The binder covers a surface of β-strands and connecting loops on a T9SS type A sorting domain-containing protein from the Bacteroidota/Chlorobiota group. It is an antibody Fv, with heavy (HC) and light (LC) chains numbered sequentially. All structures and changes in binding are computed, and no measurement confirms them.

Target sequence: MHSPTSAKREAPWTAPEVAEVVVAPNPTNGKTIIRCTAVAVPEAVVDIVDLQGNIVATQRGVTTADKTLEVEFNASDVAAGTYHYRVSADRKQLATGSFTVIK

Starting binder: VH: EVKLVESGGGLVQPGGSLTLSCATSGFTFKKYLTYWVRQTPEKRLEWVAYIARNGNETYYSDAVKGRFTISRDNAKNTLFLQMSRLKSEDTAVYYCARYQSGALAYWGQGTSVTVSS VL: DVVMTQTPLSLPVSLGDQASISCRSSQSLLDLLGINSLHWYLQKPGQSPKLLIYKVSNRASGVPDRFSGSGSGTDFTLKISRVEAEDLGVYFCSQILMPPYVTFGGGTKLEIK

This is the structural model for those sequences.
Amino acid sequence: MHSPTSAKREAPWTAPEVAEVVVAPNPTNGKTIIRCTAVAVPEAVVDIVDLQGNIVATQRGVTTADKTLEVEFNASDVAAGTYHYRVSADRKQLATGSFTVIK
Amino acid sequence: EVKLVESGGGLVQPGGSLTLSCATSGFTFKKYLTYWVRQTPEKRLEWVAYIARNGNETYYSDAVKGRFTISRDNAKNTLFLQMSRLKSEDTAVYYCARYQSGALAYWGQGTSVTVSS
Amino acid sequence: DVVMTQTPLSLPVSLGDQASISCRSSQSLLDLLGINSLHWYLQKPGQSPKLLIYKVSNRASGVPDRFSGSGSGTDFTLKISRVEAEDLGVYFCSQILMPPYVTFGGGTKLEIK
Repeated sequence: MHSPTSAKREAPWTAPEVAEVVVAPNPTNGKTIIRCTAVAVPEAVVDIVDLQGNIVATQRGVTTADKTLEVEFNASDVAAGTYHYRVSADRKQLATGSFTVIK
Repeated sequence: EVKLVESGGGLVQPGGSLTLSCATSGFTFKKYLTYWVRQTPEKRLEWVAYIARNGNETYYSDAVKGRFTISRDNAKNTLFLQMSRLKSEDTAVYYCARYQSGALAYWGQGTSVTVSS
Repeated sequence: DVVMTQTPLSLPVSLGDQASISCRSSQSLLDLLGINSLHWYLQKPGQSPKLLIYKVSNRASGVPDRFSGSGSGTDFTLKISRVEAEDLGVYFCSQILMPPYVTFGGGTKLEIK
């Protein structure tokens, strides 16, 4: 299915999007993949947030035909601990969760 | 001491272009995402642009999308705003600001842009 | 868009008075970490805004304890227990629930009556 265009002024965002997200490896000591399925938007942004609220990484991902979106996060430049991901598109949060960085 | 110092403002005609700079010091600039925020003559505060700490993602308010470009030079600790096709509605004091712990924690003193014929 | 509504627009006071400023958001400001993303700024005459209170109730460095913030969800309050001359200026509330999107209240001018 080809997504409809948004060429006209749209009605308010009306339905929550629920995406299943897997972070692997988790825990990670280096690179990890944040993989989202059942993604209903053509692209999304994944922010990685520490417990103080700082954004330590931002990655844009494009949704494939099977409704999957993947982004890579490289944990080598951040401290060990708990981090949160936030998947968002068009001013809406699609998913959140946490993962662990080890050294 | 954390410092952010904007420059490059001035008087410009509608349709004109201007580039603002924000020189930073007193902190490790490349570790922080940053914003441009403007204050209108009516004193309303509006975000303008956002850039991720490594520059890989940029975002713009709807009012400026397609006309303004945010960029950064992490080696020179400098943030930029290239403004084109300026309109009277762009008249404002422009601030650069450092995002930290969920808030815009540090602001420069601002540089004034006036778009007038 | 998250709309931030401040009241009052102008707050005339005598020095030593208590002052109270309200900020209401059009939607909950509770973020993914369980923290309300509501911040307060003071802009003194001729100056840029300065962070006063972040995350509802945390005072920024150097902010005296006569400033306090409270609230949750959509309703937030800034209180000044004893107004001093250095407190005069315009107060803005602000939200950054989901970067990059930031909105500010319209401001409250604290002035001598």

The covered surface includes a loop from Asp50 to Ile55, the following strand through Arg60, and a stretch from His84 to Thr96 bearing several basic side chains. Binder residues carry HC or LC throughout, and unmarked residues belong to the target. Each mutant is built on the best design so far, called the reference, and compared with it.

## Mutant 1: HC R53W + Y59W

We begin with HC R53W + Y59W, for which predicted binding worsens greatly. In the reference, HC Arg53 of CDR-H2 lies against Val56 and hydrogen-bonds to its backbone, while HC Tyr59 touches Val45. The mutant cannot be placed reliably on the target. A rigid indole may be a poor substitute for arginine's flexible reach, but the pair does not tell us which replacement is responsible.

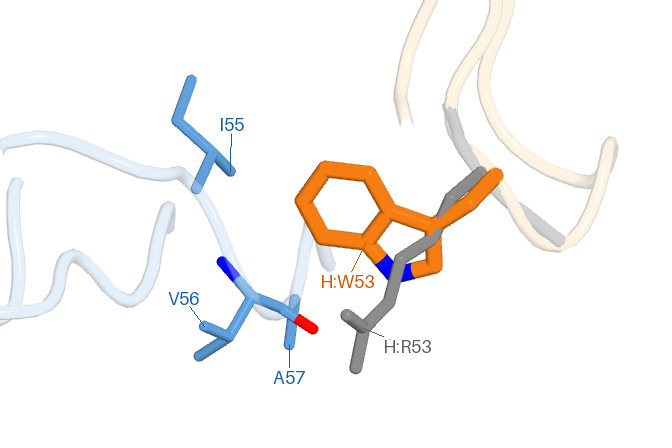
HC R53W, laid onto the earlier design's pose, near Ile55, Val56 and Ala57, with the old side chain gray, the new one orange and target residues blue. Here and below, any dashes link polar atoms that lie close in one sampled model; a bond that most other predictions lack is treated as absent in the text.

## Mutant 2: LC K55V

After LC K55V, the binder is predicted to hold the target more loosely than the reference does. LC Lys55 of CDR-L2 hydrogen-bonds to the Gln52 backbone, whereas the short, nonpolar valine makes no lasting contact. Elsewhere, LC Leu32 gains Gln93, but HC Tyr59 leaves Val45, LC Leu33 leaves Leu51, and HC Glu57 loses its bond to the Arg60 backbone. The cost may therefore extend beyond the replaced residue.

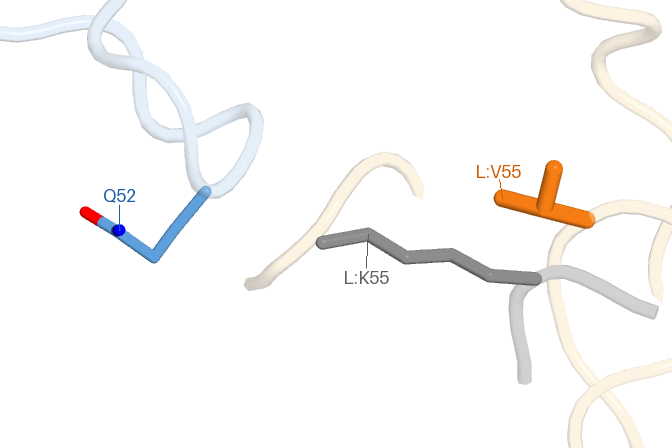
LC K55V beside Gln52.

## Mutant 3: HC Y50F

There is reason to expect that HC Y50F makes binding much weaker. HC Tyr50 of CDR-H2 only grazes Ile55 and Thr58, yet removing its hydroxyl leaves no dependable model of the complex. Such light contacts do not explain so large an effect. The hydroxyl may help organize the binder's own loops.

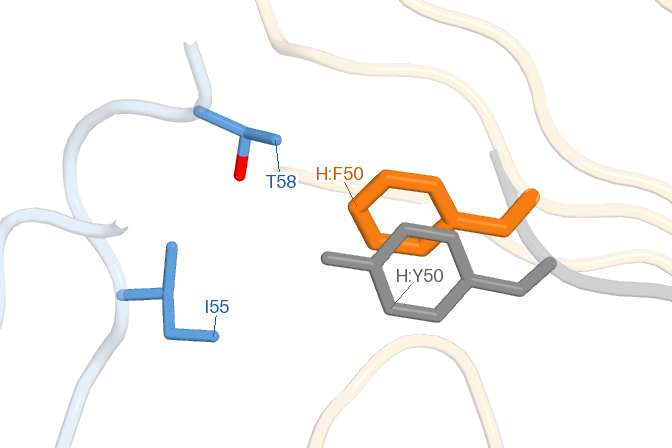
HC Y50F near Ile55 and Thr58.

## Mutant 4: HC Q100Y

Carrying HC Q100Y, the binder is expected to attach less firmly. In CDR-H3, HC Gln100 just brushes Asn54. Tyrosine settles against that residue, and HC Ser101 gains a hydrogen bond to the Gln52 backbone. However, LC Leu33 loses Leu51 and LC Met98 loses Arg86, suggesting that the ring gains local contact at the expense of the light chain's fit.

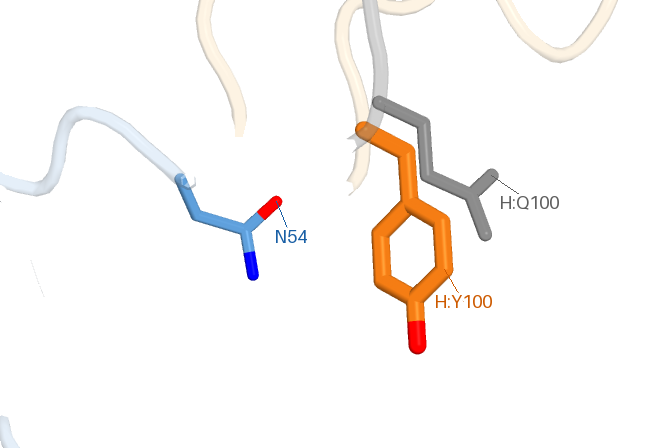
HC Q100Y beside Asn54.

## Mutant 5: HC R53W + N56Y

For HC R53W + N56Y, computed binding worsens sharply. HC Arg53 and HC Asn56 hydrogen-bond to the backbone of Val56 and Thr58, respectively, as suits a strand with exposed peptide groups. With aromatic rings at both positions, no convincing bound arrangement emerges. HC R53W is shared with mutant 1, which makes it a suspect, although neither mutant isolates it.

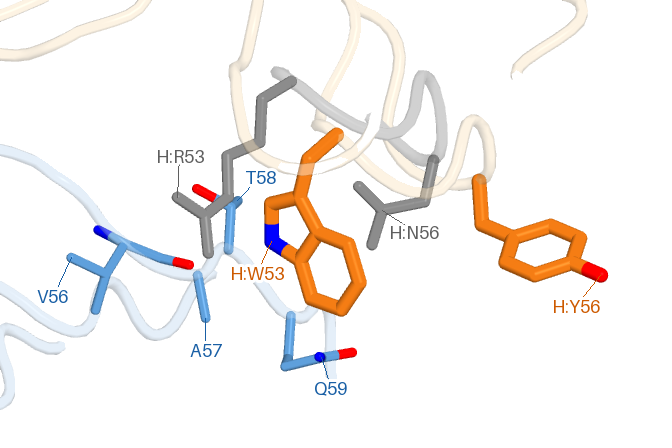
HC R53W + N56Y along Val56, Ala57, Thr58 and Gln59.

## Mutant 6: HC L33V + LC V102A

After HC L33V + LC V102A, the modelled binder grips the target more tightly than the reference does. In CDR-H1, HC Val33 keeps leucine's hydrophobic contact with Ile55. LC position 102, in CDR-L3, has no persistent target contact before or after. The surrounding gains and losses are those seen in mutant 2, which fared worse, so they do not explain the improvement. Smaller side chains may let the loops settle better, but neither replacement can be credited alone. Both enter the new reference.

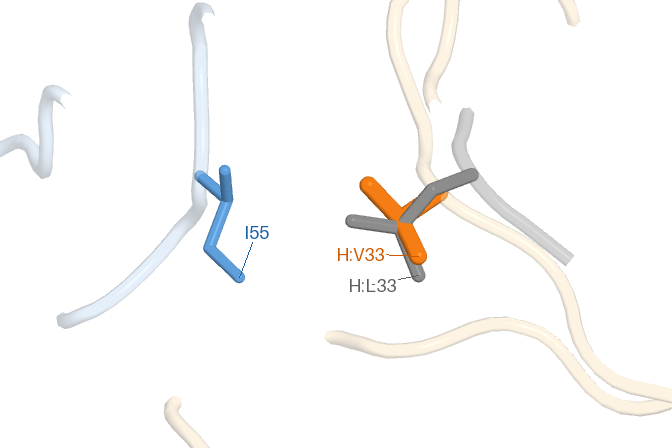
HC L33V beside Ile55.

## Mutant 7: LC D31Y

We can expect LC D31Y to make binding far weaker. LC Asp31 of CDR-L1 makes only glancing contact with Gln93. Tyrosine lies against Arg86 and hydrogen-bonds to it, while LC Leu32 trades Gln93 for His84. These contacts hardly predict a large loss. One possibility is that aspartate's negative charge suits this basic region even without a direct salt bridge.

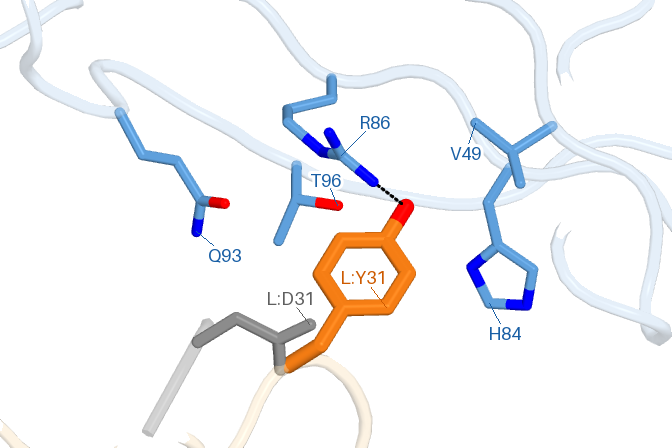
LC D31Y among Val49, His84, Arg86, Gln93 and Thr96.

## Mutant 8: LC L33Y + P99L

Carrying LC L33Y + P99L, the binder is predicted to attach much less firmly. In the reference, LC Leu33 of CDR-L1 rests on His84 and Thr96, and LC Pro99 of CDR-L3 rests on Ile55. The mutant's position on the target is uncertain. Tyrosine adds bulk and a polar tip, while leucine removes proline's restraint on the backbone, and either could disturb the fit.

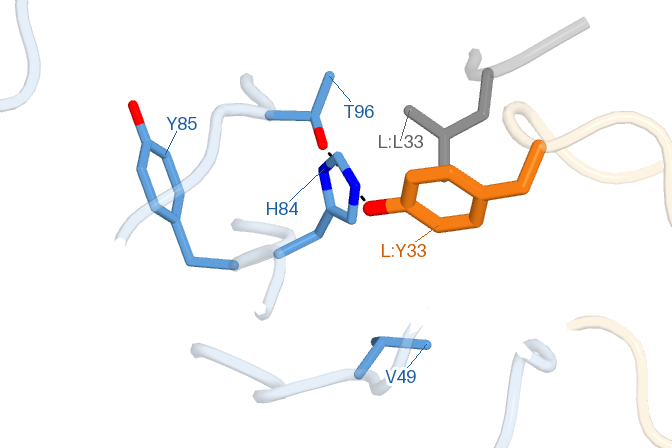
LC L33Y near Val49, His84, Tyr85 and Thr96.

## Mutant 9: LC M98W

With LC M98W, predicted binding falls steeply. LC Met98 of CDR-L3 lies along Ser88, Arg91, Lys92 and Gln93. Tryptophan keeps Gln93 and reaches Arg86, but gives up the rest. A flexible methionine can probably follow this uneven surface in a way that a broad, flat ring cannot.

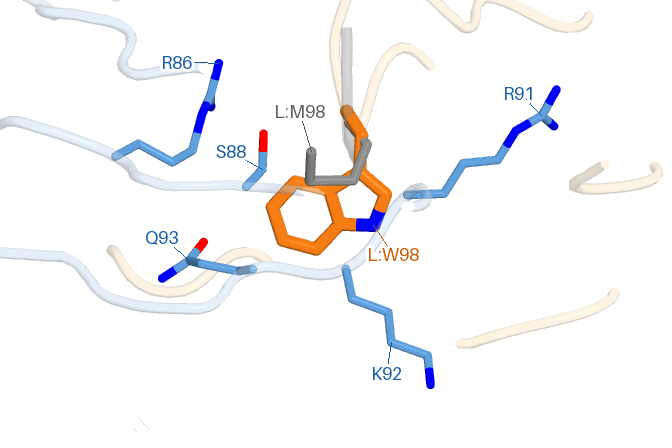
LC M98W among Arg86, Ser88, Arg91, Lys92 and Gln93.

## Mutant 10: LC K55T

After LC K55T, the binder is computed to hold on about as tightly as the reference, which we retain. Like valine earlier, threonine gives up lysine's hydrogen bond to the Gln52 backbone and finds no stable contact in its place. That bond thus seems dispensable here. Threonine's polarity may suit the site better than valine does, but the reference has also changed between the two mutants.

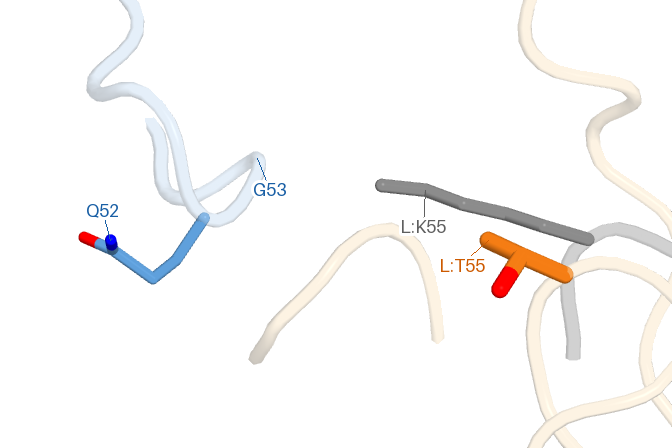
LC K55T near Gln52 and Gly53.

## Mutant 11: HC Y59W

There is reason to expect that HC Y59W leaves binding about as strong as before. In the current reference, HC Tyr59 hydrogen-bonds to Arg60. Tryptophan instead lies against Val45 and Thr58, apparently an even trade, and is not carried forward. This tolerance adds to the suspicion of HC R53W in mutant 1, though the backgrounds differ.

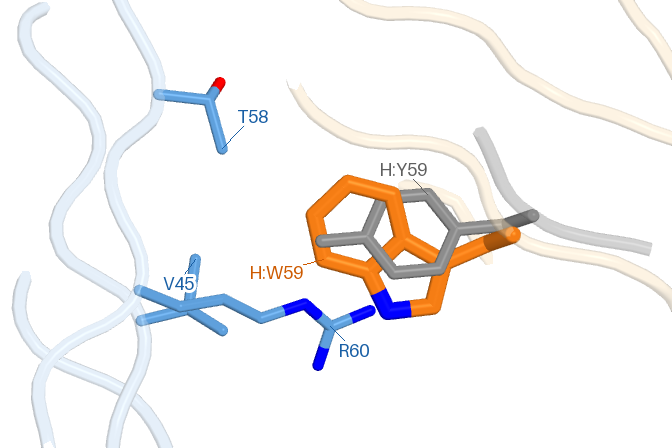
HC Y59W near Val45, Thr58 and Arg60.

## Mutant 12: LC L33F

Carrying LC L33F, the binder should attach with roughly equal firmness, according to the prediction. Phenylalanine covers His84 and Thr96 just as leucine does, so the site seems to accept either hydrophobic shape, and the reference keeps leucine. An aromatic ring alone therefore seems unlikely to explain mutant 8, leaving tyrosine's hydroxyl or LC P99L as candidates.

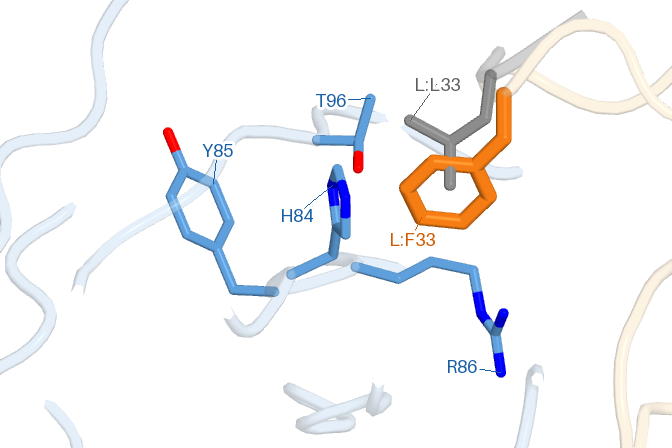
LC L33F near His84, Tyr85, Arg86 and Thr96.

## Mutant 13: HC Y99D + LC L32A

Next is HC Y99D + LC L32A, where modelled binding worsens greatly. HC Tyr99 of CDR-H3 covers Ile55, while aspartate merely skims Asn54. LC Leu32 of CDR-L1 lies against Gln93, Ala95 and Thr96, with a backbone hydrogen bond to Gln93, while alanine only grazes Gln93 and Thr96. LC Met98 picks up Arg86. Both replacements remove packing surface, a likely cause of the loss, but their shares cannot be separated.

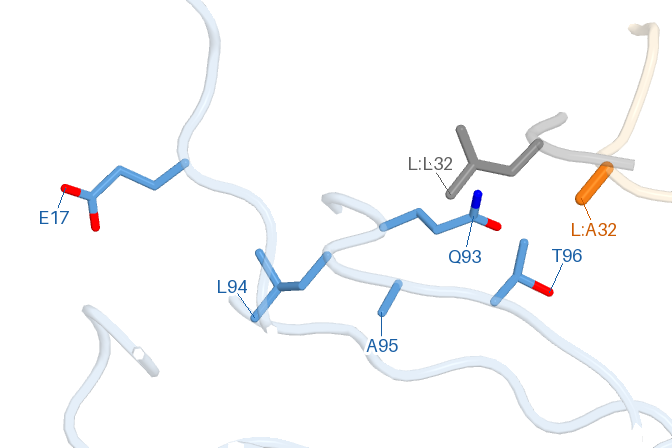
LC L32A near Glu17, Gln93, Leu94, Ala95 and Thr96.

## Mutant 14: HC G102Q

After HC G102Q, the predicted hold on the target is tighter than that of the reference. HC Gly102 of CDR-H3 scarcely reaches Gly53, and glutamine supplies a side chain that rests against it. LC Leu33 also regains Leu51, although LC Leu32 loses Gln93. Because Gly53 has no side chain, it plausibly leaves room that glutamine fills. This mutant becomes the reference.

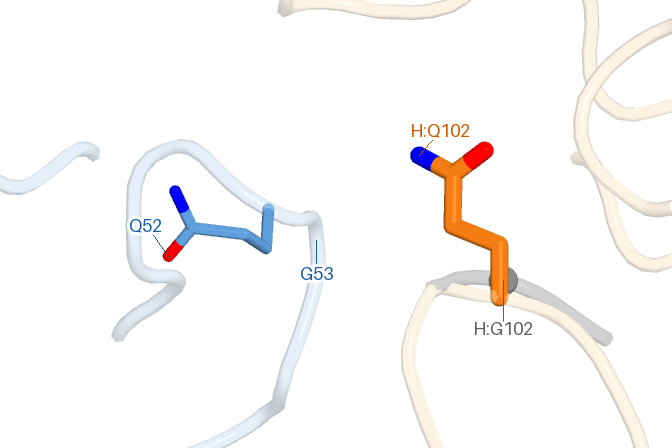
HC G102Q beside Gln52 and Gly53.

## Mutant 15: LC P99D

LC P99D is expected to make binding much weaker. LC Pro99 sits against Ile55, and with aspartate there no trustworthy complex is found. The replacement puts a charge by a hydrophobic residue, near the acidic Asp47, and frees the CDR-L3 backbone. Since mutant 8 also loses this proline, with a nonpolar substitute, loop shape may be the common factor.

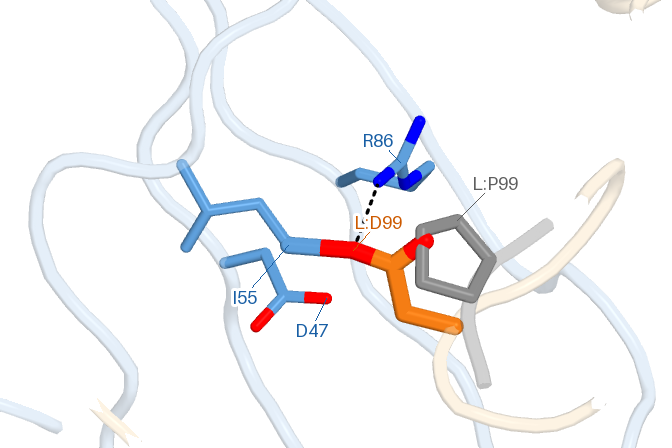
LC P99D near Asp47, Ile55 and Arg86.

## Mutant 16: HC A52T

Carrying HC A52T, the binder is predicted to attach more firmly. HC Ala52 of CDR-H2 makes only faint contact with Thr58, and the slightly larger threonine fits against it, probably closing a small gap. Framework residue HC Lys65 also comes near Arg91, a pairing of like charges that is apparently outweighed. The replacement is kept.

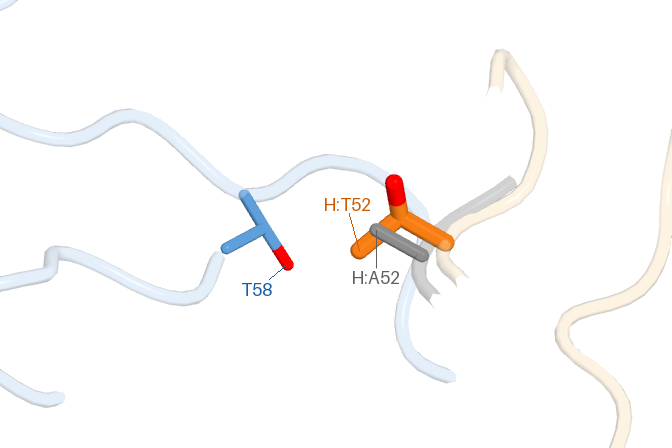
HC A52T beside Thr58.

## The resulting design

The best design is mutant 16, which combines HC L33V + A52T + G102Q with LC V102A. Its interface is modelled with confidence, and its predicted binding is far better than that of the starting binder.

Final binder: VH: EVKLVESGGGLVQPGGSLTLSCATSGFTFKKYVTYWVRQTPEKRLEWVAYITRNGNETYYSDAVKGRFTISRDNAKNTLFLQMSRLKSEDTAVYYCARYQSQALAYWGQGTSVTVSS VL: DVVMTQTPLSLPVSLGDQASISCRSSQSLLDLLGINSLHWYLQKPGQSPKLLIYKVSNRASGVPDRFSGSGSGTDFTLKISRVEAEDLGVYFCSQILMPPYATFGGGTKLEIK

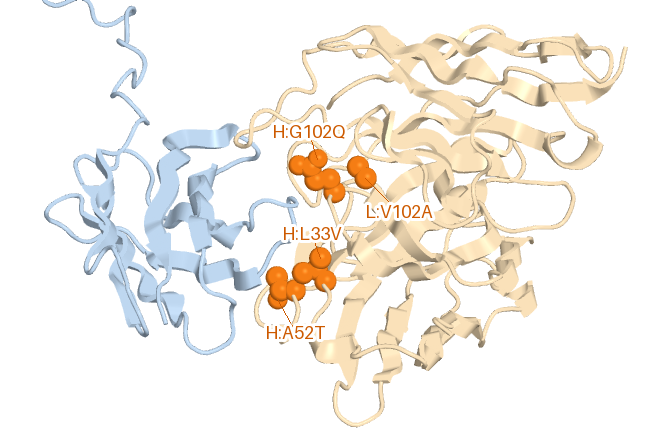
The whole final complex, with the target pale blue, the binder pale orange, and side chains that differ from the start as orange spheres.

## What the target asks of a binder

The predictions favor a hydrophobic enclosure for Ile55, formed by HC Val33, HC Tyr99 and LC Pro99, with HC Tyr50 retained nearby. Along the adjoining strand, they favor keeping the hydrogen-bonding side chains of HC Arg53 and HC Asn56. Modest additions suit the gaps: threonine at HC 52 against Thr58, and glutamine at HC 102 against Gly53.

In the final model, HC Glu57 and HC Asp62 form salt bridges with Arg60 and Arg91, though neither is tested by replacement. On the light chain, the predictions favor aspartate at LC 31, nonpolar side chains at LC 32 and LC 33 against Thr96, His84 and Leu51, and flexible methionine at LC 98 against Arg86 and Arg91. There is some latitude for tryptophan at HC 59, phenylalanine at LC 33 and threonine at LC 55.

The predictions argue against valine at LC 55, aspartate in the Ile55 enclosure, removal of the HC Tyr50 hydroxyl, and large rings at HC 100, LC 31, LC 98 and, less certainly, HC 53. They favor small gains in fit that preserve the surrounding interface.